# Recognizing a 10 kDa chaperonin with a helical minibinder

A protein surface made of strands and loops poses a mixed chemical problem. Nonpolar side chains need covering, while the charges and backbone groups beside them need polar partners in exchange for the water they lose. Here that surface belongs to the 10 kDa chaperonin of Streptobacillus, and its partner is a 79-residue minibinder. All structures and binding effects described are computed, not measured.

Target sequence: MKIKPLGNRILIEKVKVEKRTRTGLILTENIEAENNYAKVLEVSEDVVGKIKRDDTVLVDLSNAMEVRVDGSVKYILDIKDVYAVIGGSNE

Starting binder: PSEEEEIRRLAEAFLDGTLTEEGRRRTRELLRRRAGRRRPSWAERLLRIAVNVFMAGDGPPEVARQFRRRARENLREEQ

The two are predicted to dock like this:
Amino acid sequence: MKIKPLGNRILIEKVKVEKRTRTGLILTENIEAENNYAKVLEVSEDVVGKIKRDDTVLVDLSNAMEVRVDGSVKYILDIKDVYAVIGGSNE
Amino acid sequence: PSEEEEIRRLAEAFLDGTLTEEGRRRTRELLRRRAGRRRPSWAERLLRIAVNVFMAGDGPPEVARQFRRRARENLREEQ
């Protein structure tokens, strides 16, 4: 099942960071799991700009809508809460 | 001064590029004490991203520039 965001929104999922599982780094992420990096899964057709599927983005999840799809947690987020696009495999 | 006023001043210093090392340490202390709060202010949300991405790890400089530019734009729309 695929969710297609509408309006100025994107569908994202939190990035799992293997190298952050070490004890020192995990303390911060374990407290809140406030990983501000996310992978873009889908982009609304109304979004104009540089955000593409599979991009990694820096985000603020405070206002994101949490959705559960296929047993995993994903987020729908307004592009105003996207603060940076980090190069993906395509650029 | 209240913690909210201090948080706002720290956020402004971060955006202006004038946040000192003492300010970074103070920011981490304040945010740690306020963990789990609901509906944090805009300044607090900004500082949480800054701590998570730029003060605790190796954020690329281009990411920092995008973040500051975007945050300034968002603040102007609020004013």

The binder presents its third and fourth helices to the target's L58 and Y83, the charged D60 and K80, and the backbone between I79 and V85. Each mutant alters the binder and is compared with the parent, the best design up to that point.

## I49N

The predicted outcome of I49N is a loss of binding. In the parent, I49 on helix 3 rests against the target's L58, D60 and Y83, whereas the mutant cannot be placed reliably on the target. A small polar amide is probably a poor substitute for hydrocarbon next to a leucine and an aromatic ring. Isoleucine stays.

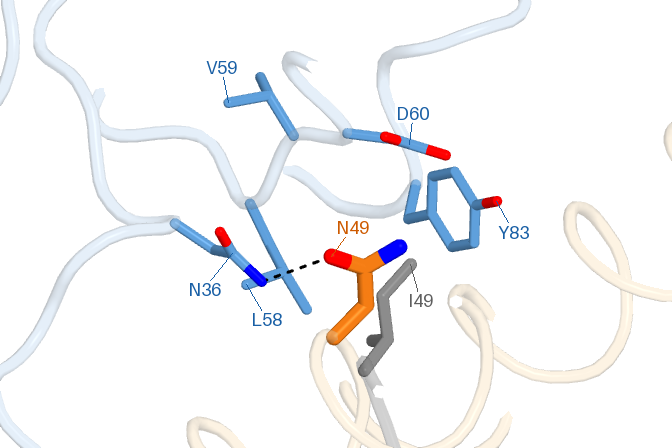
I49N, with the old side chain in gray, the new one in orange, and target residues including L58, D60 and Y83 in blue. Here and below, any dashes link polar atoms that lie close in one sampled model; the text counts only contacts that most of the models share.

## I49F

Against the target, I49F makes for a worse predicted binder. Phenylalanine is nonpolar like the isoleucine that meets target L58, D60 and Y83, yet no dependable binding geometry emerges. This suggests that shape matters as well as hydrophobicity, with a rigid ring fitting poorly where a compact branched chain sits. The mutation is set aside.

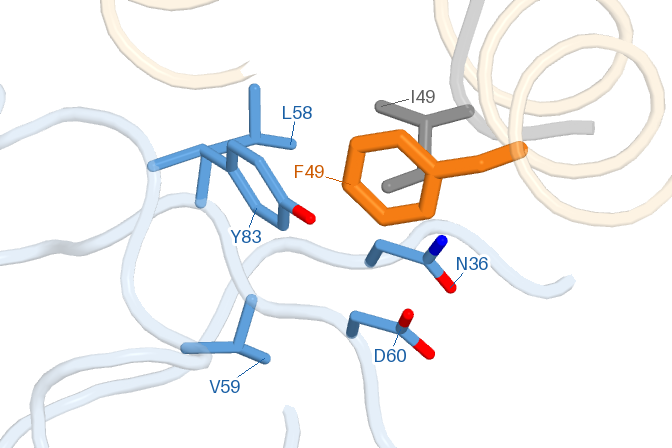
I49F beside the target's L58, D60 and Y83.

## R70M

Versus the parent, R70M is predicted to be the weaker binder. From helix 4, R70 donates hydrogen bonds to the backbone of target I79 and V82 and lies against Y83. Methionine offers a long flexible chain but no donors, which may be why the mutant's position on the target is uncertain. Arginine is retained.

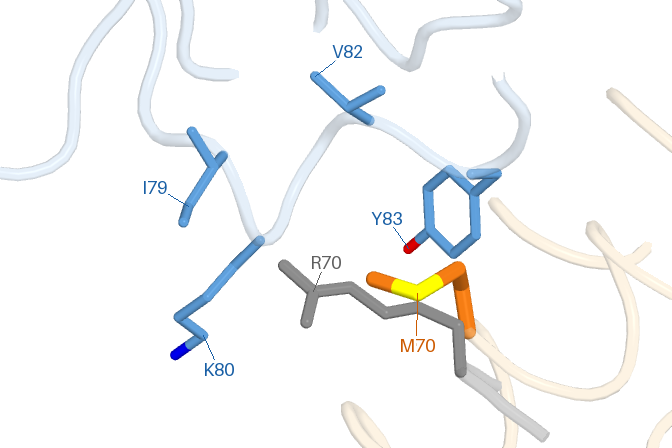
R70M with target residues I79, K80, V82 and Y83.

## N74E

With N74E installed, the design is expected to be an inferior binder. The amide of N74, on helix 4, hydrogen-bonds to the backbone of target K80, while the mutant yields no trustworthy complex. A likely reason is that a carboxylate cannot donate to a backbone carbonyl, however attractive the nearby lysine might seem. The parent stands.

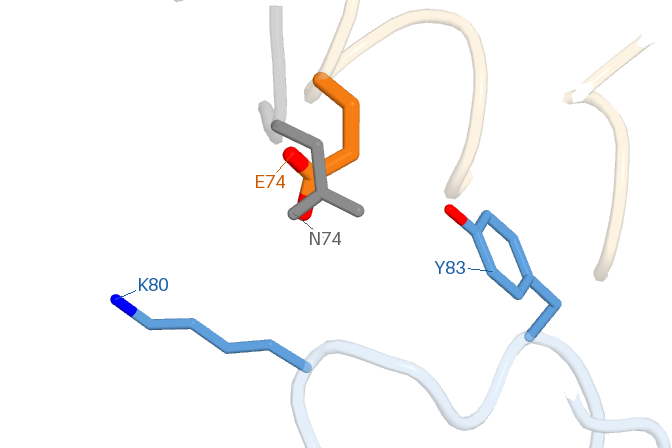
N74E next to the target's K80 and Y83.

## R45L

Predicted binding places R45L below the parent. R45 on helix 3 forms a salt bridge with target D60, and with leucine the binder has no well-defined placement. The shorter, uncharged side chain presumably leaves that carboxylate without a partner, so arginine remains.

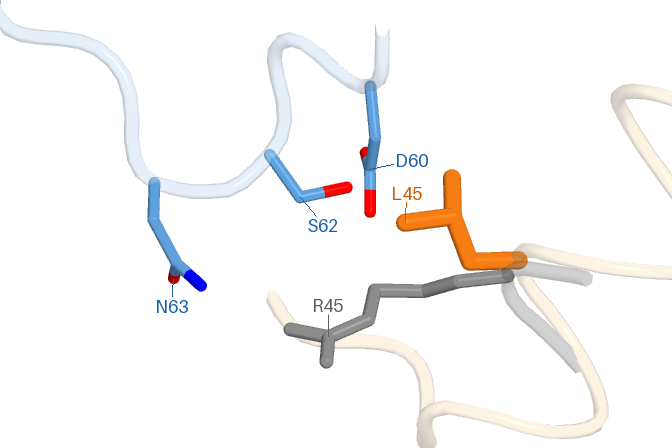
R45L overlaid on the parent's pose, near target D60, S62 and N63.

## V53M

Once V53M is made, binding is expected to stay about level with the parent. V53 on helix 3 touches target Y37 and L58. Methionine keeps only L58, while elsewhere the binder's R70 gains packing against target K80. These changes may roughly cancel, and valine is kept.

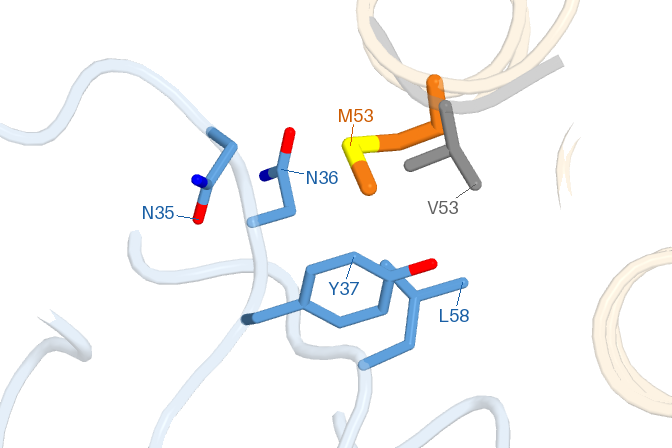
V53M among the target's N35, N36, Y37 and L58.

## V51Y

The computed outcome of V51Y is a large gain in binding. Neither valine nor tyrosine at this helix 3 position makes a lasting contact with the target, but the binder shifts its seating. Its N52 gives up a hydrogen bond to target N36, forms one involving backbone with target N30, and leans on target E32. The binder's V53 now meets target N36.

The benefit therefore appears indirect, and the contacts do not show how tyrosine brings it about. The V51Y mutant becomes the parent.

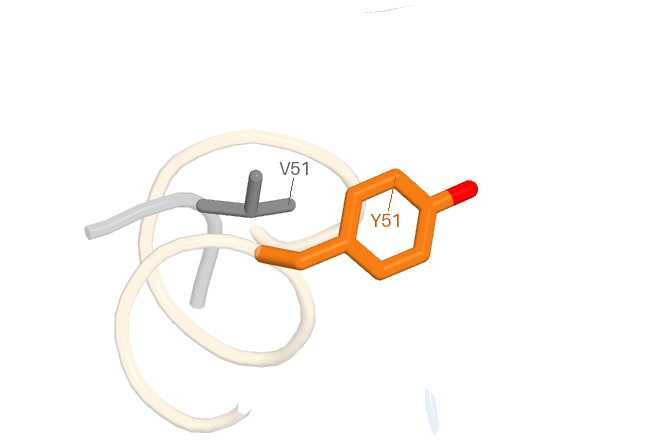
V51Y, with no target residue near enough to be drawn.

## Q66E

Q66E makes for a worse modelled binder. On helix 4, Q66 lies against target A84 and hydrogen-bonds to the backbone of V85. Glutamate keeps the packing but loses the hydrogen bond, and the link between binder N52 and target N30 also disappears. Since the two side chains are almost the same shape, the loss of the amide donor or the added charge is the likely cause. Glutamine stays.

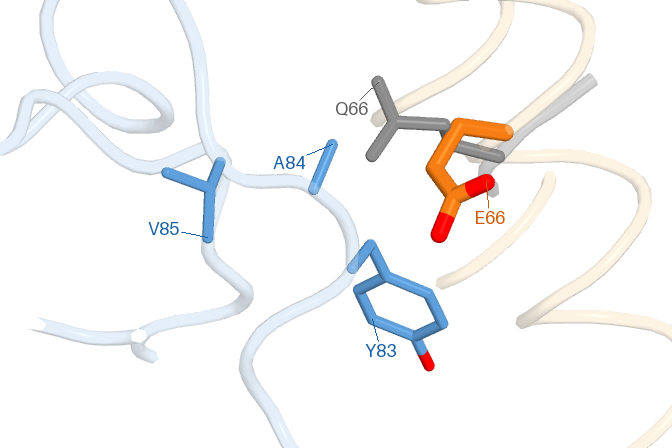
Q66E alongside target Y83, A84 and V85.

## F54M

Compared with the parent, F54M is predicted to bind more weakly. The ring of F54 on helix 3 reaches target L58, whereas methionine finds no consistent partner. The binder also moves: its N52 trades packing on target E32 for hydrogen bonds to N36 and the backbone of E34, and its V53 leaves target N36. The broad ring may help hold the helix in place, and it is retained.

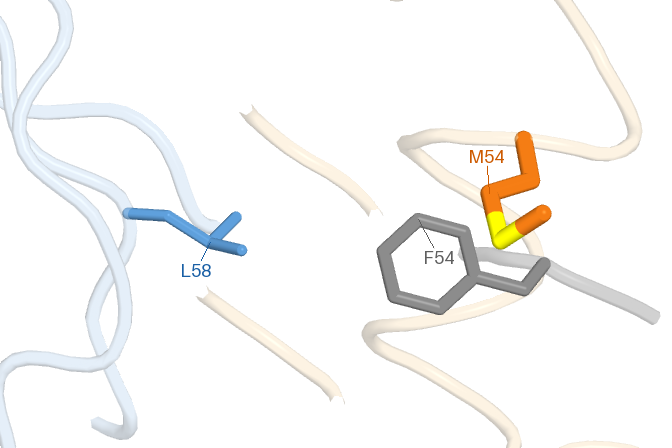
F54M and the target's L58.

## I49W

With I49W installed, the design is expected to be a far inferior binder. In this parent I49 sits against target D60 and Y83, and with tryptophan no credible arrangement of the complex is found. The indole is probably too bulky. Taken with the asparagine and phenylalanine mutants, this points to a position suited to a moderately sized aliphatic group. The parent is unchanged.

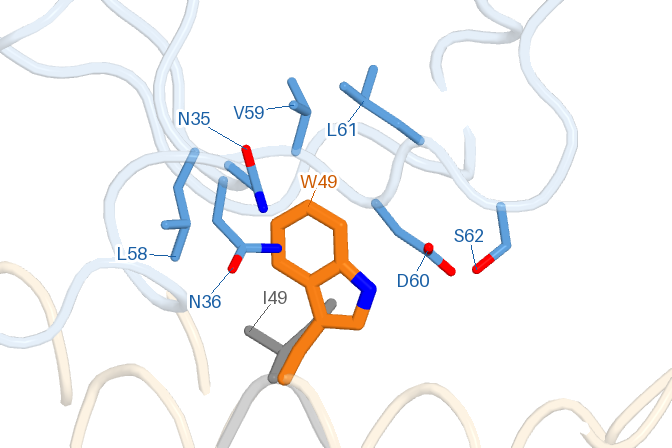
I49W superimposed on the parent's pose, with target residues including N36, L58 and D60.

## W42L

Computed binding puts W42L far above the parent. Both tryptophan and leucine, on helix 3, only graze target Y83. The new contact lies on helix 4, where the binder's F67 gains a main-chain hydrogen bond with the backbone of target Y83. Removing the large indole may let the helices settle more favorably, although the contacts at position 42 do not explain so large an effect. W42L is carried forward with V51Y.

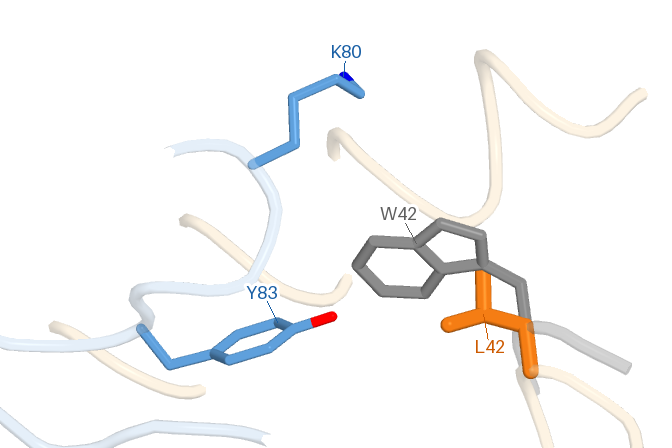
W42L near target K80 and Y83.

## F67M

With F67M, binding is expected to decrease relative to the parent. Methionine on helix 4 still touches target L58 and Y83 and keeps the main-chain hydrogen bond with Y83, so the contacts alone do not account for the result. A flat aromatic ring may cover these partners more fully, and it has less flexibility to lose on binding. Phenylalanine remains.

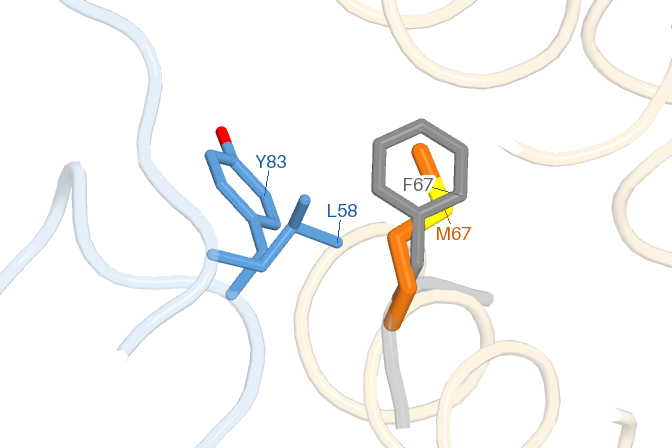
F67M facing the target's L58 and Y83.

## V53L

The modelled outcome of V53L is a loss of binding. Valine now contacts target N36, Y37 and L58, of which leucine keeps only L58. In addition, binder I49 parts from target Y83, and binder F54 from target L58. Methionine also kept only L58, yet was tolerated in an earlier parent, so the disturbance of these neighbors is the more plausible cause. Valine is kept.

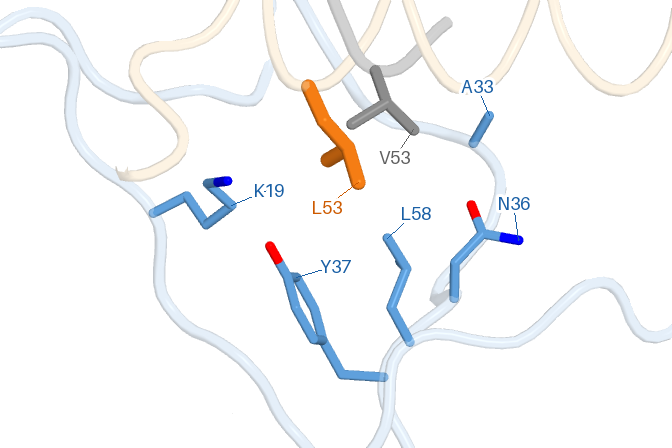
V53L with target residues including N36, Y37 and L58.

## N74R

Against the target, N74R leaves predicted binding essentially unchanged. In this parent N74 hydrogen-bonds to target Y83 and the backbone of K80. Arginine preserves both bonds, lies against both residues and adds a salt bridge to target D81.

However, the binder's R70 exchanges its bonds to the backbone of target I79 and V82 for bonding to that of K80, and binder E77 loses its salt bridge with target K80. Gains and losses seem to balance. Unlike glutamate, arginine is a donor, which may explain why it is tolerated. Asparagine stays.

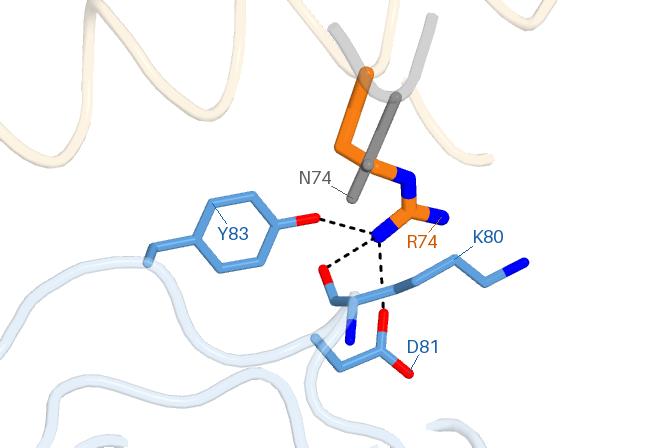
N74R beside target K80, D81 and Y83.

## A56R

Versus the parent, A56R is predicted to be about as good a binder. A56 on helix 3 has no persistent target contact, while arginine reaches target E32 to form a salt bridge. An ion pair at the edge of an interface may only repay the cost of shedding water and ordering a long side chain. The mutation is not adopted.

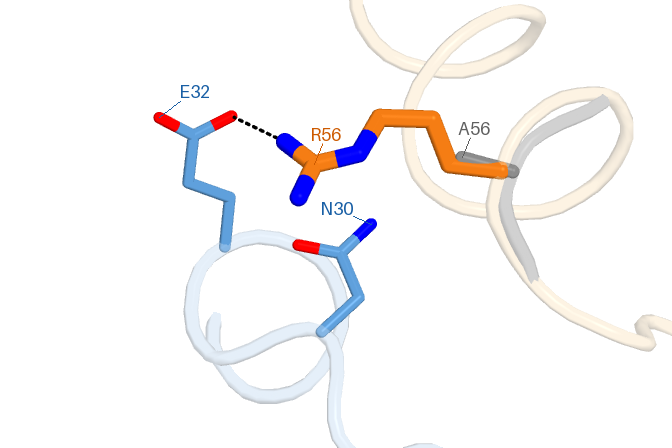
A56R with the target's N30 and E32.

## D58L

With D58L installed, the design is expected to be a roughly equivalent binder. The binder's D58 lies in a loop and does not engage the target steadily. Leucine there meets target V17 and N30 and makes a backbone hydrogen bond with target Y37. These contacts bring no clear advantage, perhaps because pinning down a loop has its own cost. Aspartate is retained.

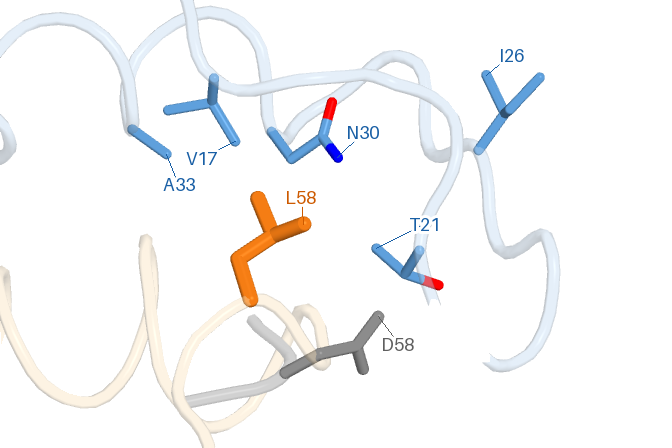
D58L amid the target's V17, T21, I26, N30 and A33.

## What this target wants from a binder

The best design overall is W42L/V51Y, predicted to bind far better than the start and modelled with a well-defined interface.

Its sequence is: PSEEEEIRRLAEAFLDGTLTEEGRRRTRELLRRRAGRRRPSLAERLLRIAYNVFMAGDGPPEVARQFRRRARENLREEQ

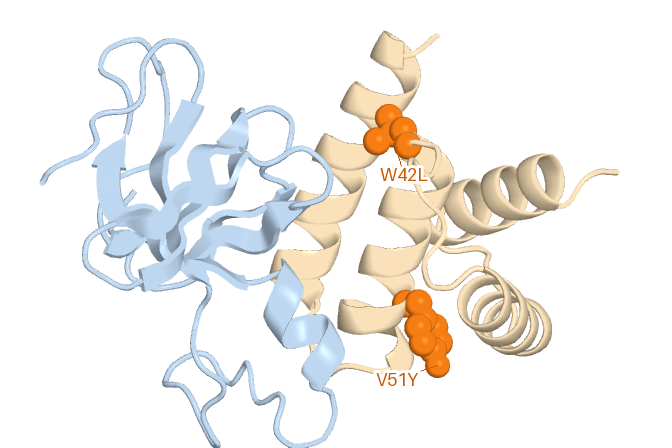
The whole complex, with the target in pale blue, the binder in pale orange and the W42L/V51Y side chains as orange spheres.

The predictions favor a closely fitted nonpolar center over the target's L58 and Y83. On the binder, this means compact branched side chains at I49 and V53 and aromatic rings at F54 and F67. Binder L46 and A71 add packing on target Y83, and binder V63 covers target I86.

Around that center they favor hydrogen-bond donors at binder Q66, R70 and N74, directed at the target's backbone. Binder R45 pairs with target D60, and binder E77 with target K80. Leucine at binder position 42 and tyrosine at 51 give the large predicted gains despite little or no direct contact.

The changes to avoid are a polar or aromatic residue at 49, leucine at 45 or 53, methionine at 54, 67 or 70, and a carboxylate at 66 or 74. Extra contacts from positions 56, 58 and 74 are tolerated, but those tried bring no clear gain in predicted affinity.